# Designing a minibinder against cell division cycle protein 16 homolog

The target is cell division cycle protein 16 homolog isoform X2, from Bilateria, possibly just one domain of it.

Target sequence: MFQVTVDKWEPLLNNLGHVCRKLKKYAEALDYHRQALVLIPQNASTYSAIGYIHSLMGNFENAVDYFHTALGLRRDDTFSVTMLGHCIEMYIGDSEAYIGNLK

Starting binder: SSSSMSDVELLAVSGGSPEAVAKLQRELMGDLFRILSEMMADPAYSDDEKRKLREQYDEIEGAREALEAGPSPAALERAMDAREDAVAVIDAIL

All structures and outcomes here are computed rather than measured, so real binding may differ.

## Trial 1

Is it true that swapping the binder's Ile35 to Leu, Val87 to Ala and Ile90 to Gln would leave binding unaffected?

Prediction: No, binding would drop sharply.

In the starting design, our first incumbent, Ile35 on helix 2 and Ile90 on helix 4 both rest against the target's Val19, while Val87 meets its Asn15 and Leu16. The variant has no reliable placement on the target. Reshaping, shrinking and adding polarity to one hydrophobic patch may be too much at once, though no single swap can be blamed.

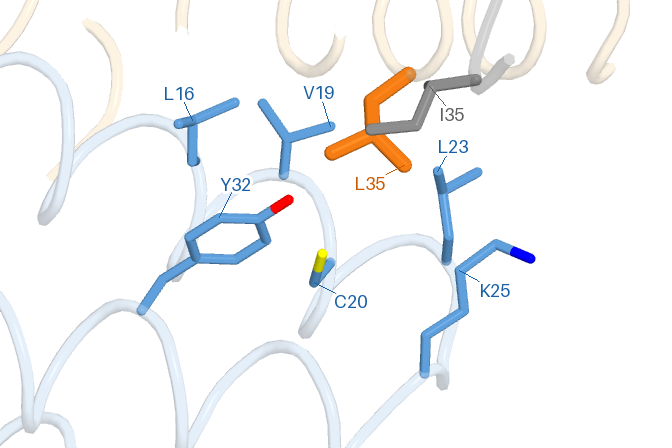
Ile35 to Leu near the target's Leu16, Val19 and Leu23, with the old side chain gray, the new one orange and target residues blue. Only one of the repeated predictions is pictured each time, with dashes for its possible hydrogen bonds; the text follows the consensus of the predictions, so the two can differ.

## Trial 2

If you tried Ala12 to Asn, Asp31 to Asn and Leu32 to Gln in the binder, what would you anticipate?

Prediction: A decline in binding.

On helix 1, Asn12 leans on the target's Leu39, which alanine only grazed. On helix 2, Asn31 keeps the hydrogen bond to the target's Tyr32 and also packs against it. Gln32 still meets the target's Leu16, but the binder's Leu28 loses that contact. A polar amide against leucine is a plausible cost, although these swaps cannot be separated.

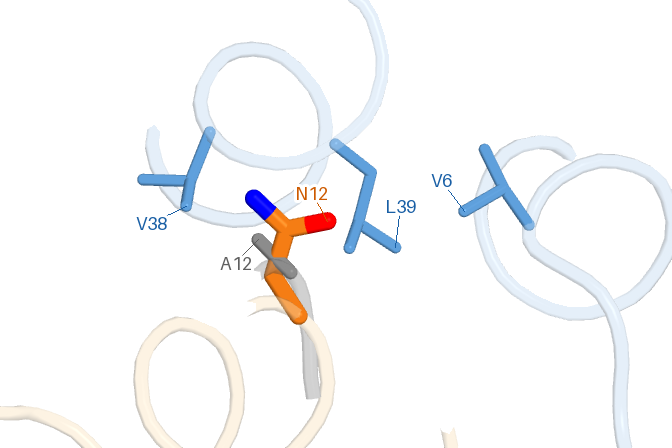
Ala12 to Asn, with the target's Val6, Val38 and Leu39.

## Trial 3

Does Glu38 to Leu, on the binder's helix 2, reduce affinity for the target?

Prediction: Yes, affinity seems to decrease.

Glu38 forms a salt bridge with the target's Lys25. Leucine has no charge to offer and only brushes that lysine, and the binder's Leu28 also slips off the target's Leu16. The missing charge pair is the likeliest explanation.

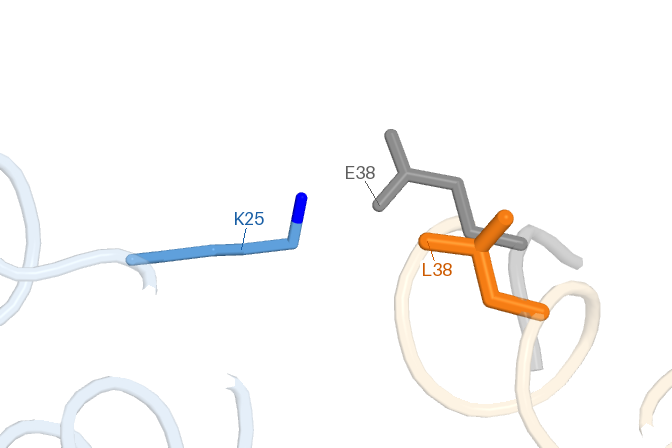
Glu38 to Leu, with the target's Lys25.

## Trial 4

Can I order the binder with Val87 to Gly without worrying about losing binding?

Prediction: Yes, binding should hold steady.

Valine packs against the target's Asn15 and Leu16, whereas glycine just skims its Leu12 and Asn15. The binder shifts: its Leu32 finds the target's Leu12, its Ile35 finds Leu16, and its Arg34 hydrogen bonds to Tyr32. Meanwhile its Met5 leaves the target's Arg34 and Gln35, and its Leu28 leaves Leu16. Gains and losses apparently balance, and the incumbent keeps valine.

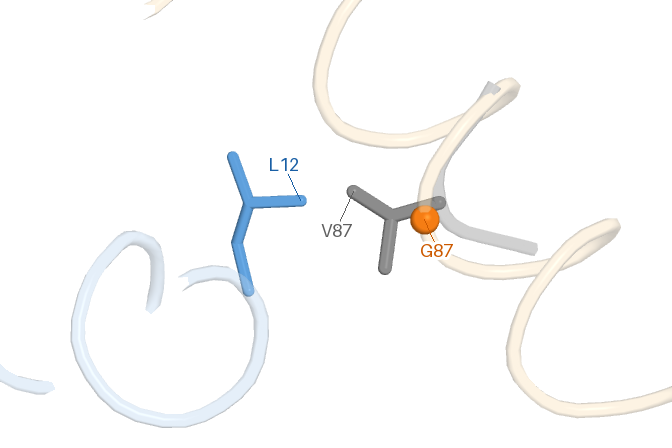
Val87 to Gly near the target's Leu12, with the old binder laid onto the new pose.

## Trial 5

Is it true that Glu38 to Lys in the binder would leave binding unaffected?

Prediction: No, binding would drop.

The salt bridge to the target's Lys25 gives way to two positive charges close together, and the binder's Met5 loses the target's Gln35. Since both a neutral and a positive replacement fare worse, this position probably needs its negative charge.

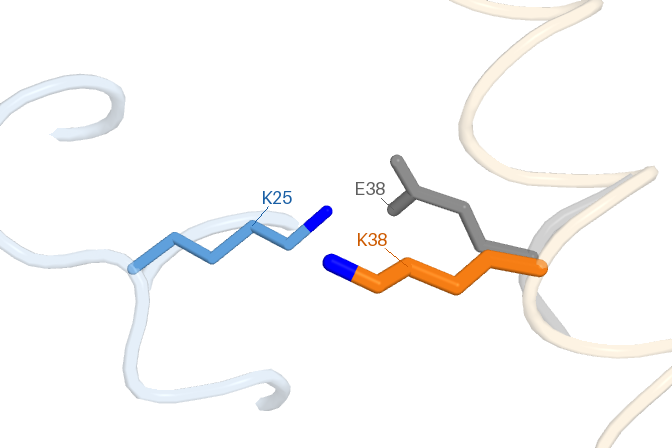
Glu38 to Lys, with the target's Lys25.

## Trial 6

What would you anticipate from Met5 to Leu, Asp31 to Leu and Pro73 to Leu in the binder?

Prediction: A steep decline in binding.

In the incumbent, Met5 lies in a loop against the target's Arg34 and Gln35, Asp31 hydrogen bonds to the target's Tyr32, and Pro73 on helix 4 has no lasting target contact. The variant cannot be placed with confidence. Leucine's side chain cannot make Asp31's hydrogen bond, which may matter, but the other swaps could contribute too.

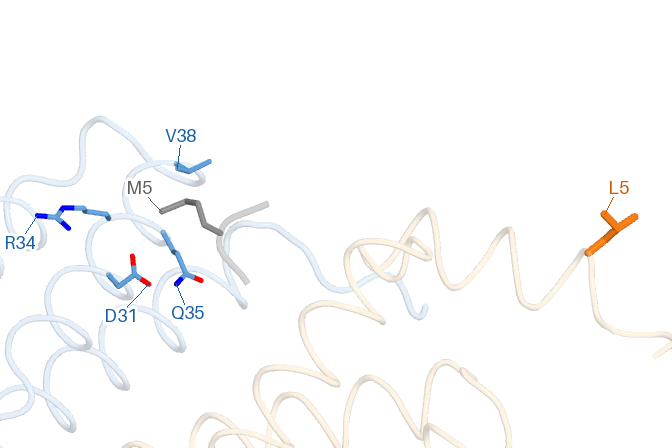
Met5 to Leu near the target's Asp31, Arg34, Gln35 and Val38, with the variant laid onto the earlier design's pose.

## Trial 7

Does Ile90 to Met, on the binder's helix 4, reduce affinity?

Prediction: No, affinity seems to increase.

Both side chains pack against the target's Val19. Methionine is unbranched and more flexible, so it may fit that hydrophobic surface more comfortably. The contacts alone do not explain the gain, since the binder's Leu28 and Leu32 both lose the target's Leu16. This variant becomes the incumbent.

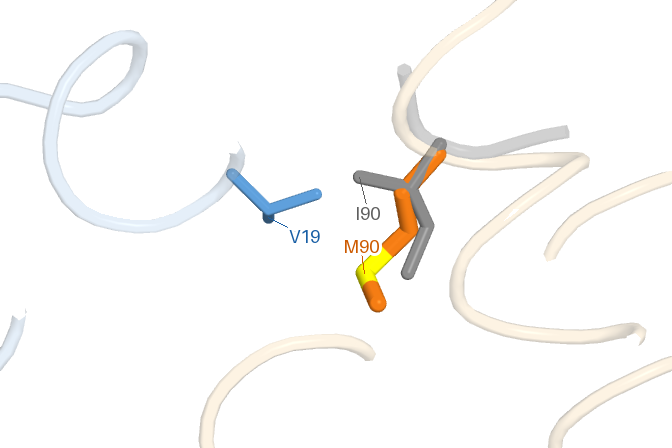
Ile90 to Met, with the target's Val19.

## Trial 8

Can I order Arg34 to Phe, on the binder's helix 2, without risking binding?

Prediction: No, binding likely drops.

The binder's Arg34 forms a salt bridge with the target's Glu28, while sitting near the like charge of its Lys25. Phenylalanine removes both interactions and makes only glancing contact with Lys25. The attraction is apparently worth more than the repulsion costs.

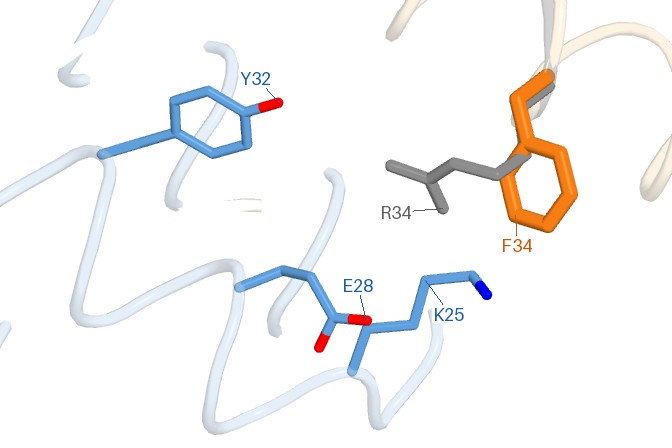
Arg34 to Phe, with the target's Lys25, Glu28 and Tyr32.

## Trial 9

Is it true that Ser1 to Thr, Glu38 to Lys and Glu77 to Leu in the binder would leave binding unaffected?

Prediction: No, binding would drop sharply.

Beforehand, Ser1 at the chain's tip only grazes the target's Asp31 and Gln35, Glu38 pairs with the target's Lys25, and Glu77 on helix 4 has no stable contact. Afterward, no dependable pose emerges. The charge reversal is a suspect because it hurts alone in trial 5, but it may not account for the whole fall.

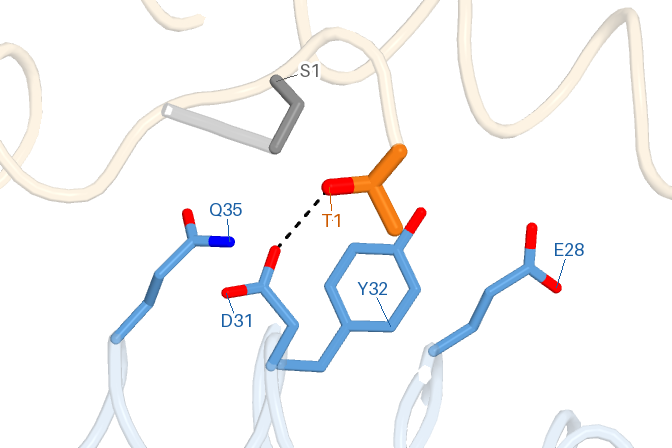
Ser1 to Thr, with the target's Glu28, Asp31, Tyr32 and Gln35.

## Trial 10

If you tried Ser4 to Pro, Glu77 to Thr and Glu84 to Asp in the binder, what would you expect?

Prediction: Essentially no change in binding.

Proline gives up loop residue Ser4's faint contact with the target's Gln35, and position 77 stays unengaged. On helix 4, Glu84 brushes the target's Lys8 and Leu12, while the shorter aspartate brushes only Leu12. Such marginal contacts seem to count for little. The incumbent stays.

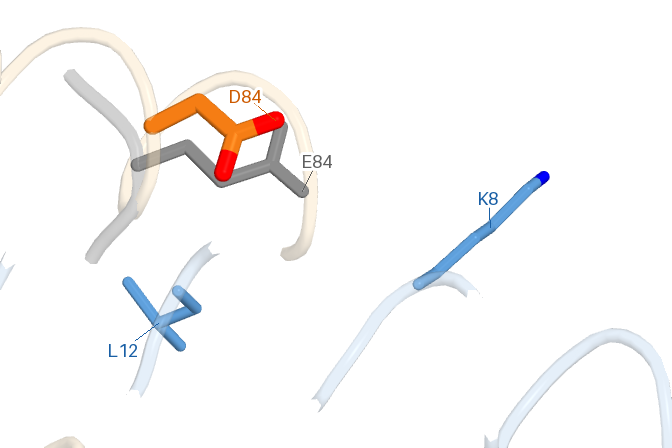
Glu84 to Asp, with the target's Lys8 and Leu12.

## Trial 11

Does Gln25 to Asn, on the binder's helix 2, reduce affinity?

Prediction: No, affinity seems steady.

The shorter amide still lies against the target's Trp9, and the binder's Leu32 regains the target's Leu16. Either length appears adequate beside the tryptophan ring, and the incumbent retains glutamine.

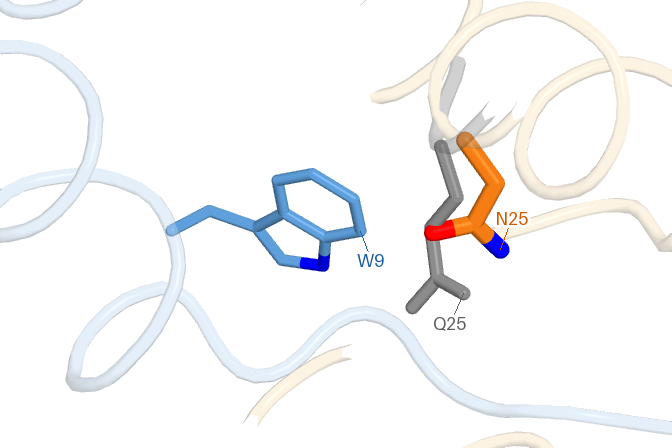
Gln25 to Asn, with the target's Trp9.

## Trial 12

Can I order the binder with Arg34 to His and count on keeping binding?

Prediction: No, binding likely drops.

Histidine is shorter than arginine and mostly uncharged at neutral pH. It holds no consistent target contact, so the salt bridge to the target's Glu28 disappears. Together with the phenylalanine result, this suggests that the position needs reach and a positive charge.

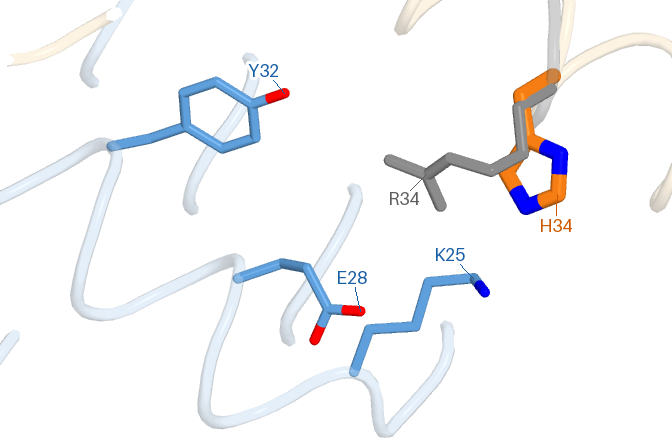
Arg34 to His, with the target's Lys25, Glu28 and Tyr32.

## Trial 13

Is it true that Ala12 to Val, on the binder's helix 1, would leave binding unaffected?

Prediction: No, binding would rise.

Alanine lightly touches the target's Leu39, and valine lightly touches both its Val38 and Leu39. The binder's Leu11 meanwhile loosens from the target's Trp9. A little more hydrophobic bulk may suit these nonpolar neighbors, though such faint contacts are a thin explanation. Val12 joins Met90 in the new incumbent.

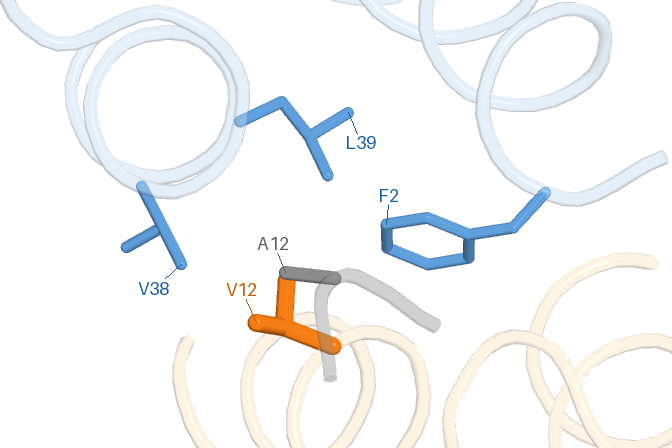
Ala12 to Val, with the target's Phe2, Val38 and Leu39.

## Trial 14

What outcome would you anticipate from Leu11 to Tyr, on the binder's helix 1?

Prediction: Essentially no change in binding.

Leucine now scarcely reaches the target's Trp9, whereas the larger tyrosine nestles against its Phe2, Thr5, Trp9 and Leu39. Broader contact does not guarantee a better design, and nothing in these contacts shows why it fails to help here. The incumbent keeps leucine.

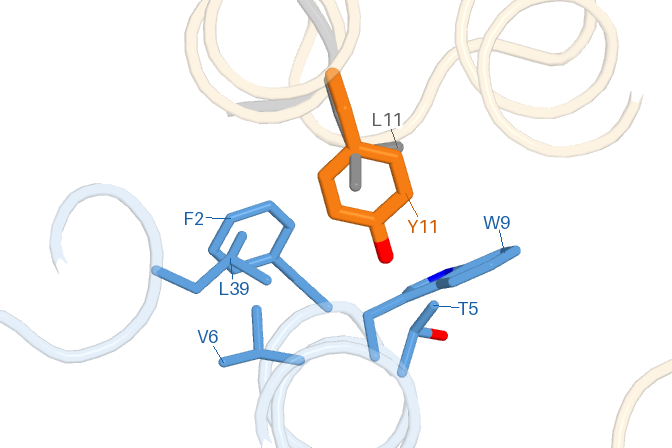
Leu11 to Tyr, with the target's Phe2, Thr5, Val6, Trp9 and Leu39.

## Trial 15

Does Glu68 to Asp, on the binder's helix 3, reduce affinity?

Prediction: Yes, affinity seems to decrease.

Neither residue makes lasting contact with the target, so the interface offers no explanation. Aspartate is less suited to helices than glutamate, and an effect on the binder's own fold is one possibility.

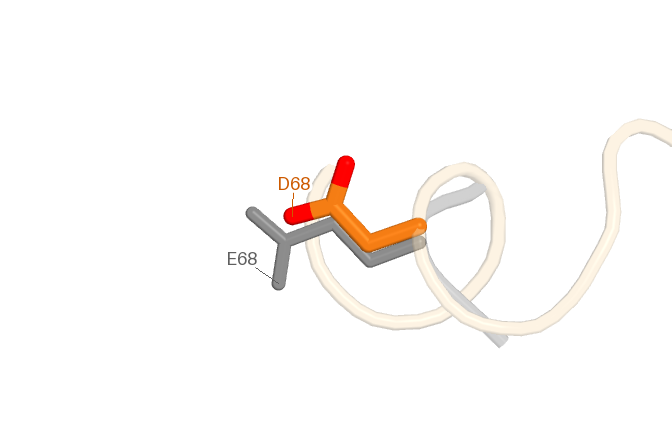
Glu68 to Asp, with no target residue close enough to be drawn.

## Trial 16

Can I order Glu9 to Gln, on the binder's helix 1, without worrying about losing binding?

Prediction: Yes, binding should hold steady.

Glutamate rests on the target's Val38, which glutamine only skims, while the binder's Met5 picks up the target's Arg34, Gln35 and Val38. Glu9 has no salt bridge to the target to lose, which may be why its charge is dispensable. The incumbent is unchanged.

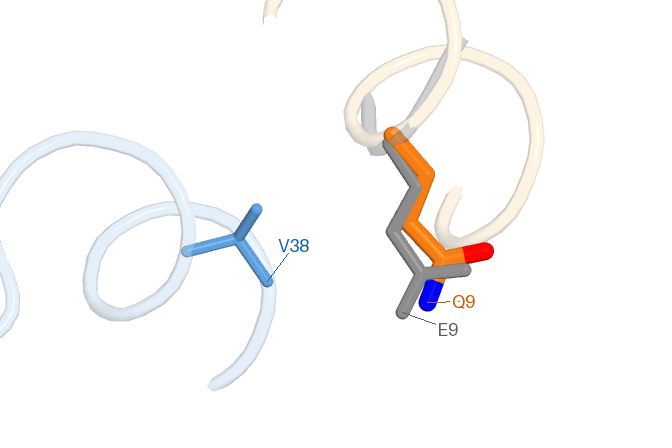
Glu9 to Gln, with the target's Val38.

## Trial 17

Is it true that Met80 to Lys, on the binder's helix 4, would leave binding unaffected?

Prediction: No, binding would drop sharply.

Methionine packs against the target's Lys8 and Trp9, and lysine keeps neither contact. Although similar in length, lysine ends in a charge that is costly to bury and would face another positive charge at Lys8. This spot probably calls for a nonpolar side chain.

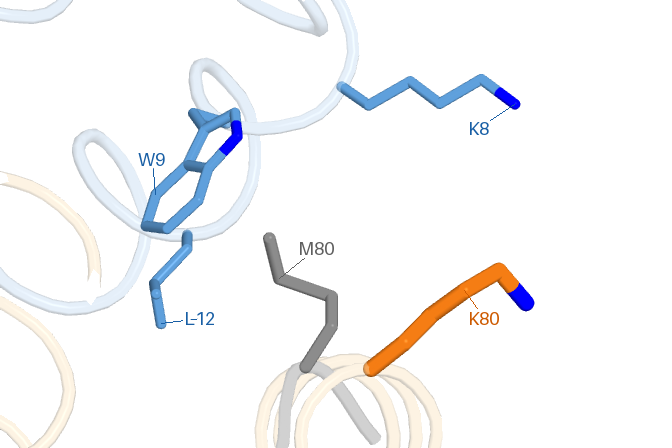
Met80 to Lys, with the target's Lys8, Trp9 and Leu12.

## Trial 18

If you tried Leu24 to Phe, Arg83 to Tyr and Asp91 to Ser in the binder, what would you anticipate?

Prediction: An improvement in binding.

On helix 2, Phe24 keeps leucine's contact with the target's Trp9 and adds its Leu13, which the binder's Leu28 lets go. On helix 4, Tyr83 packs against the target's Trp9 and Leu12, as arginine does. Ser91 gives up the salt bridge to the target's Lys22, only grazing it and Val19. Aromatic rings around the tryptophan may outweigh that loss, but no swap can be credited individually. All three enter the incumbent.

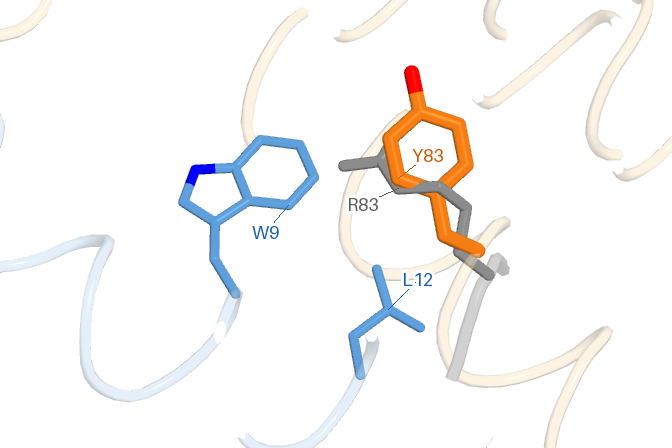
Arg83 to Tyr, with the target's Trp9 and Leu12.

## The resulting design

The best design overall carries Ala12 to Val, Leu24 to Phe, Arg83 to Tyr, Ile90 to Met and Asp91 to Ser. It is predicted to bind far better than the start, through a confidently modelled interface.

Final binder: SSSSMSDVELLVVSGGSPEAVAKFQRELMGDLFRILSEMMADPAYSDDEKRKLREQYDEIEGAREALEAGPSPAALERAMDAYEDAVAVMSAIL

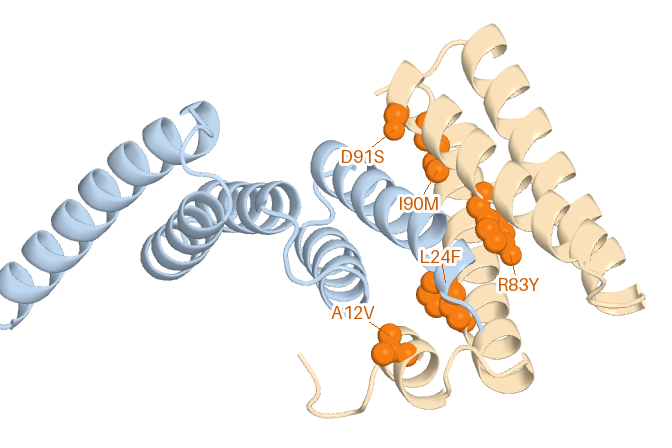
The whole final complex, with the target pale blue, the binder pale orange and side chains that differ from the start as orange spheres.

## What this target wants from a binder

The predictions favor largely hydrophobic cover for the target's Trp9, Leu12 and Leu13. The binder supplies Met80, Leu28 and the aromatic Phe24 and Tyr83, the last two tested only within a group. At neighboring position 25, either amide serves.

The same preference appears to extend across the target's Leu16, Val19 and Leu23, covered by the binder's Leu32, Val87, Met90, Met39 and Leu94. Methionine is favored over isoleucine at 90, and 87 tolerates glycine with a shift in pose. Near the target's Val38 and Leu39, the binder keeps Val8 and does better with valine than alanine at 12.

Among polar contacts, the predictions favor a long positive side chain at binder position 34 for the target's Glu28 and a negative one at 38 for its Lys25. A hydrogen-bonding residue at 31 for the target's Tyr32 also seems worth keeping, on less direct evidence. The salt bridge to the target's Lys22 can be given up, at least alongside the aromatic swaps.

The predictions argue against lysine at binder position 80, removing the charge at 34 or 38, and weakening several hydrophobic contacts at once. They also disfavor aspartate at 68, even though it lies away from the target.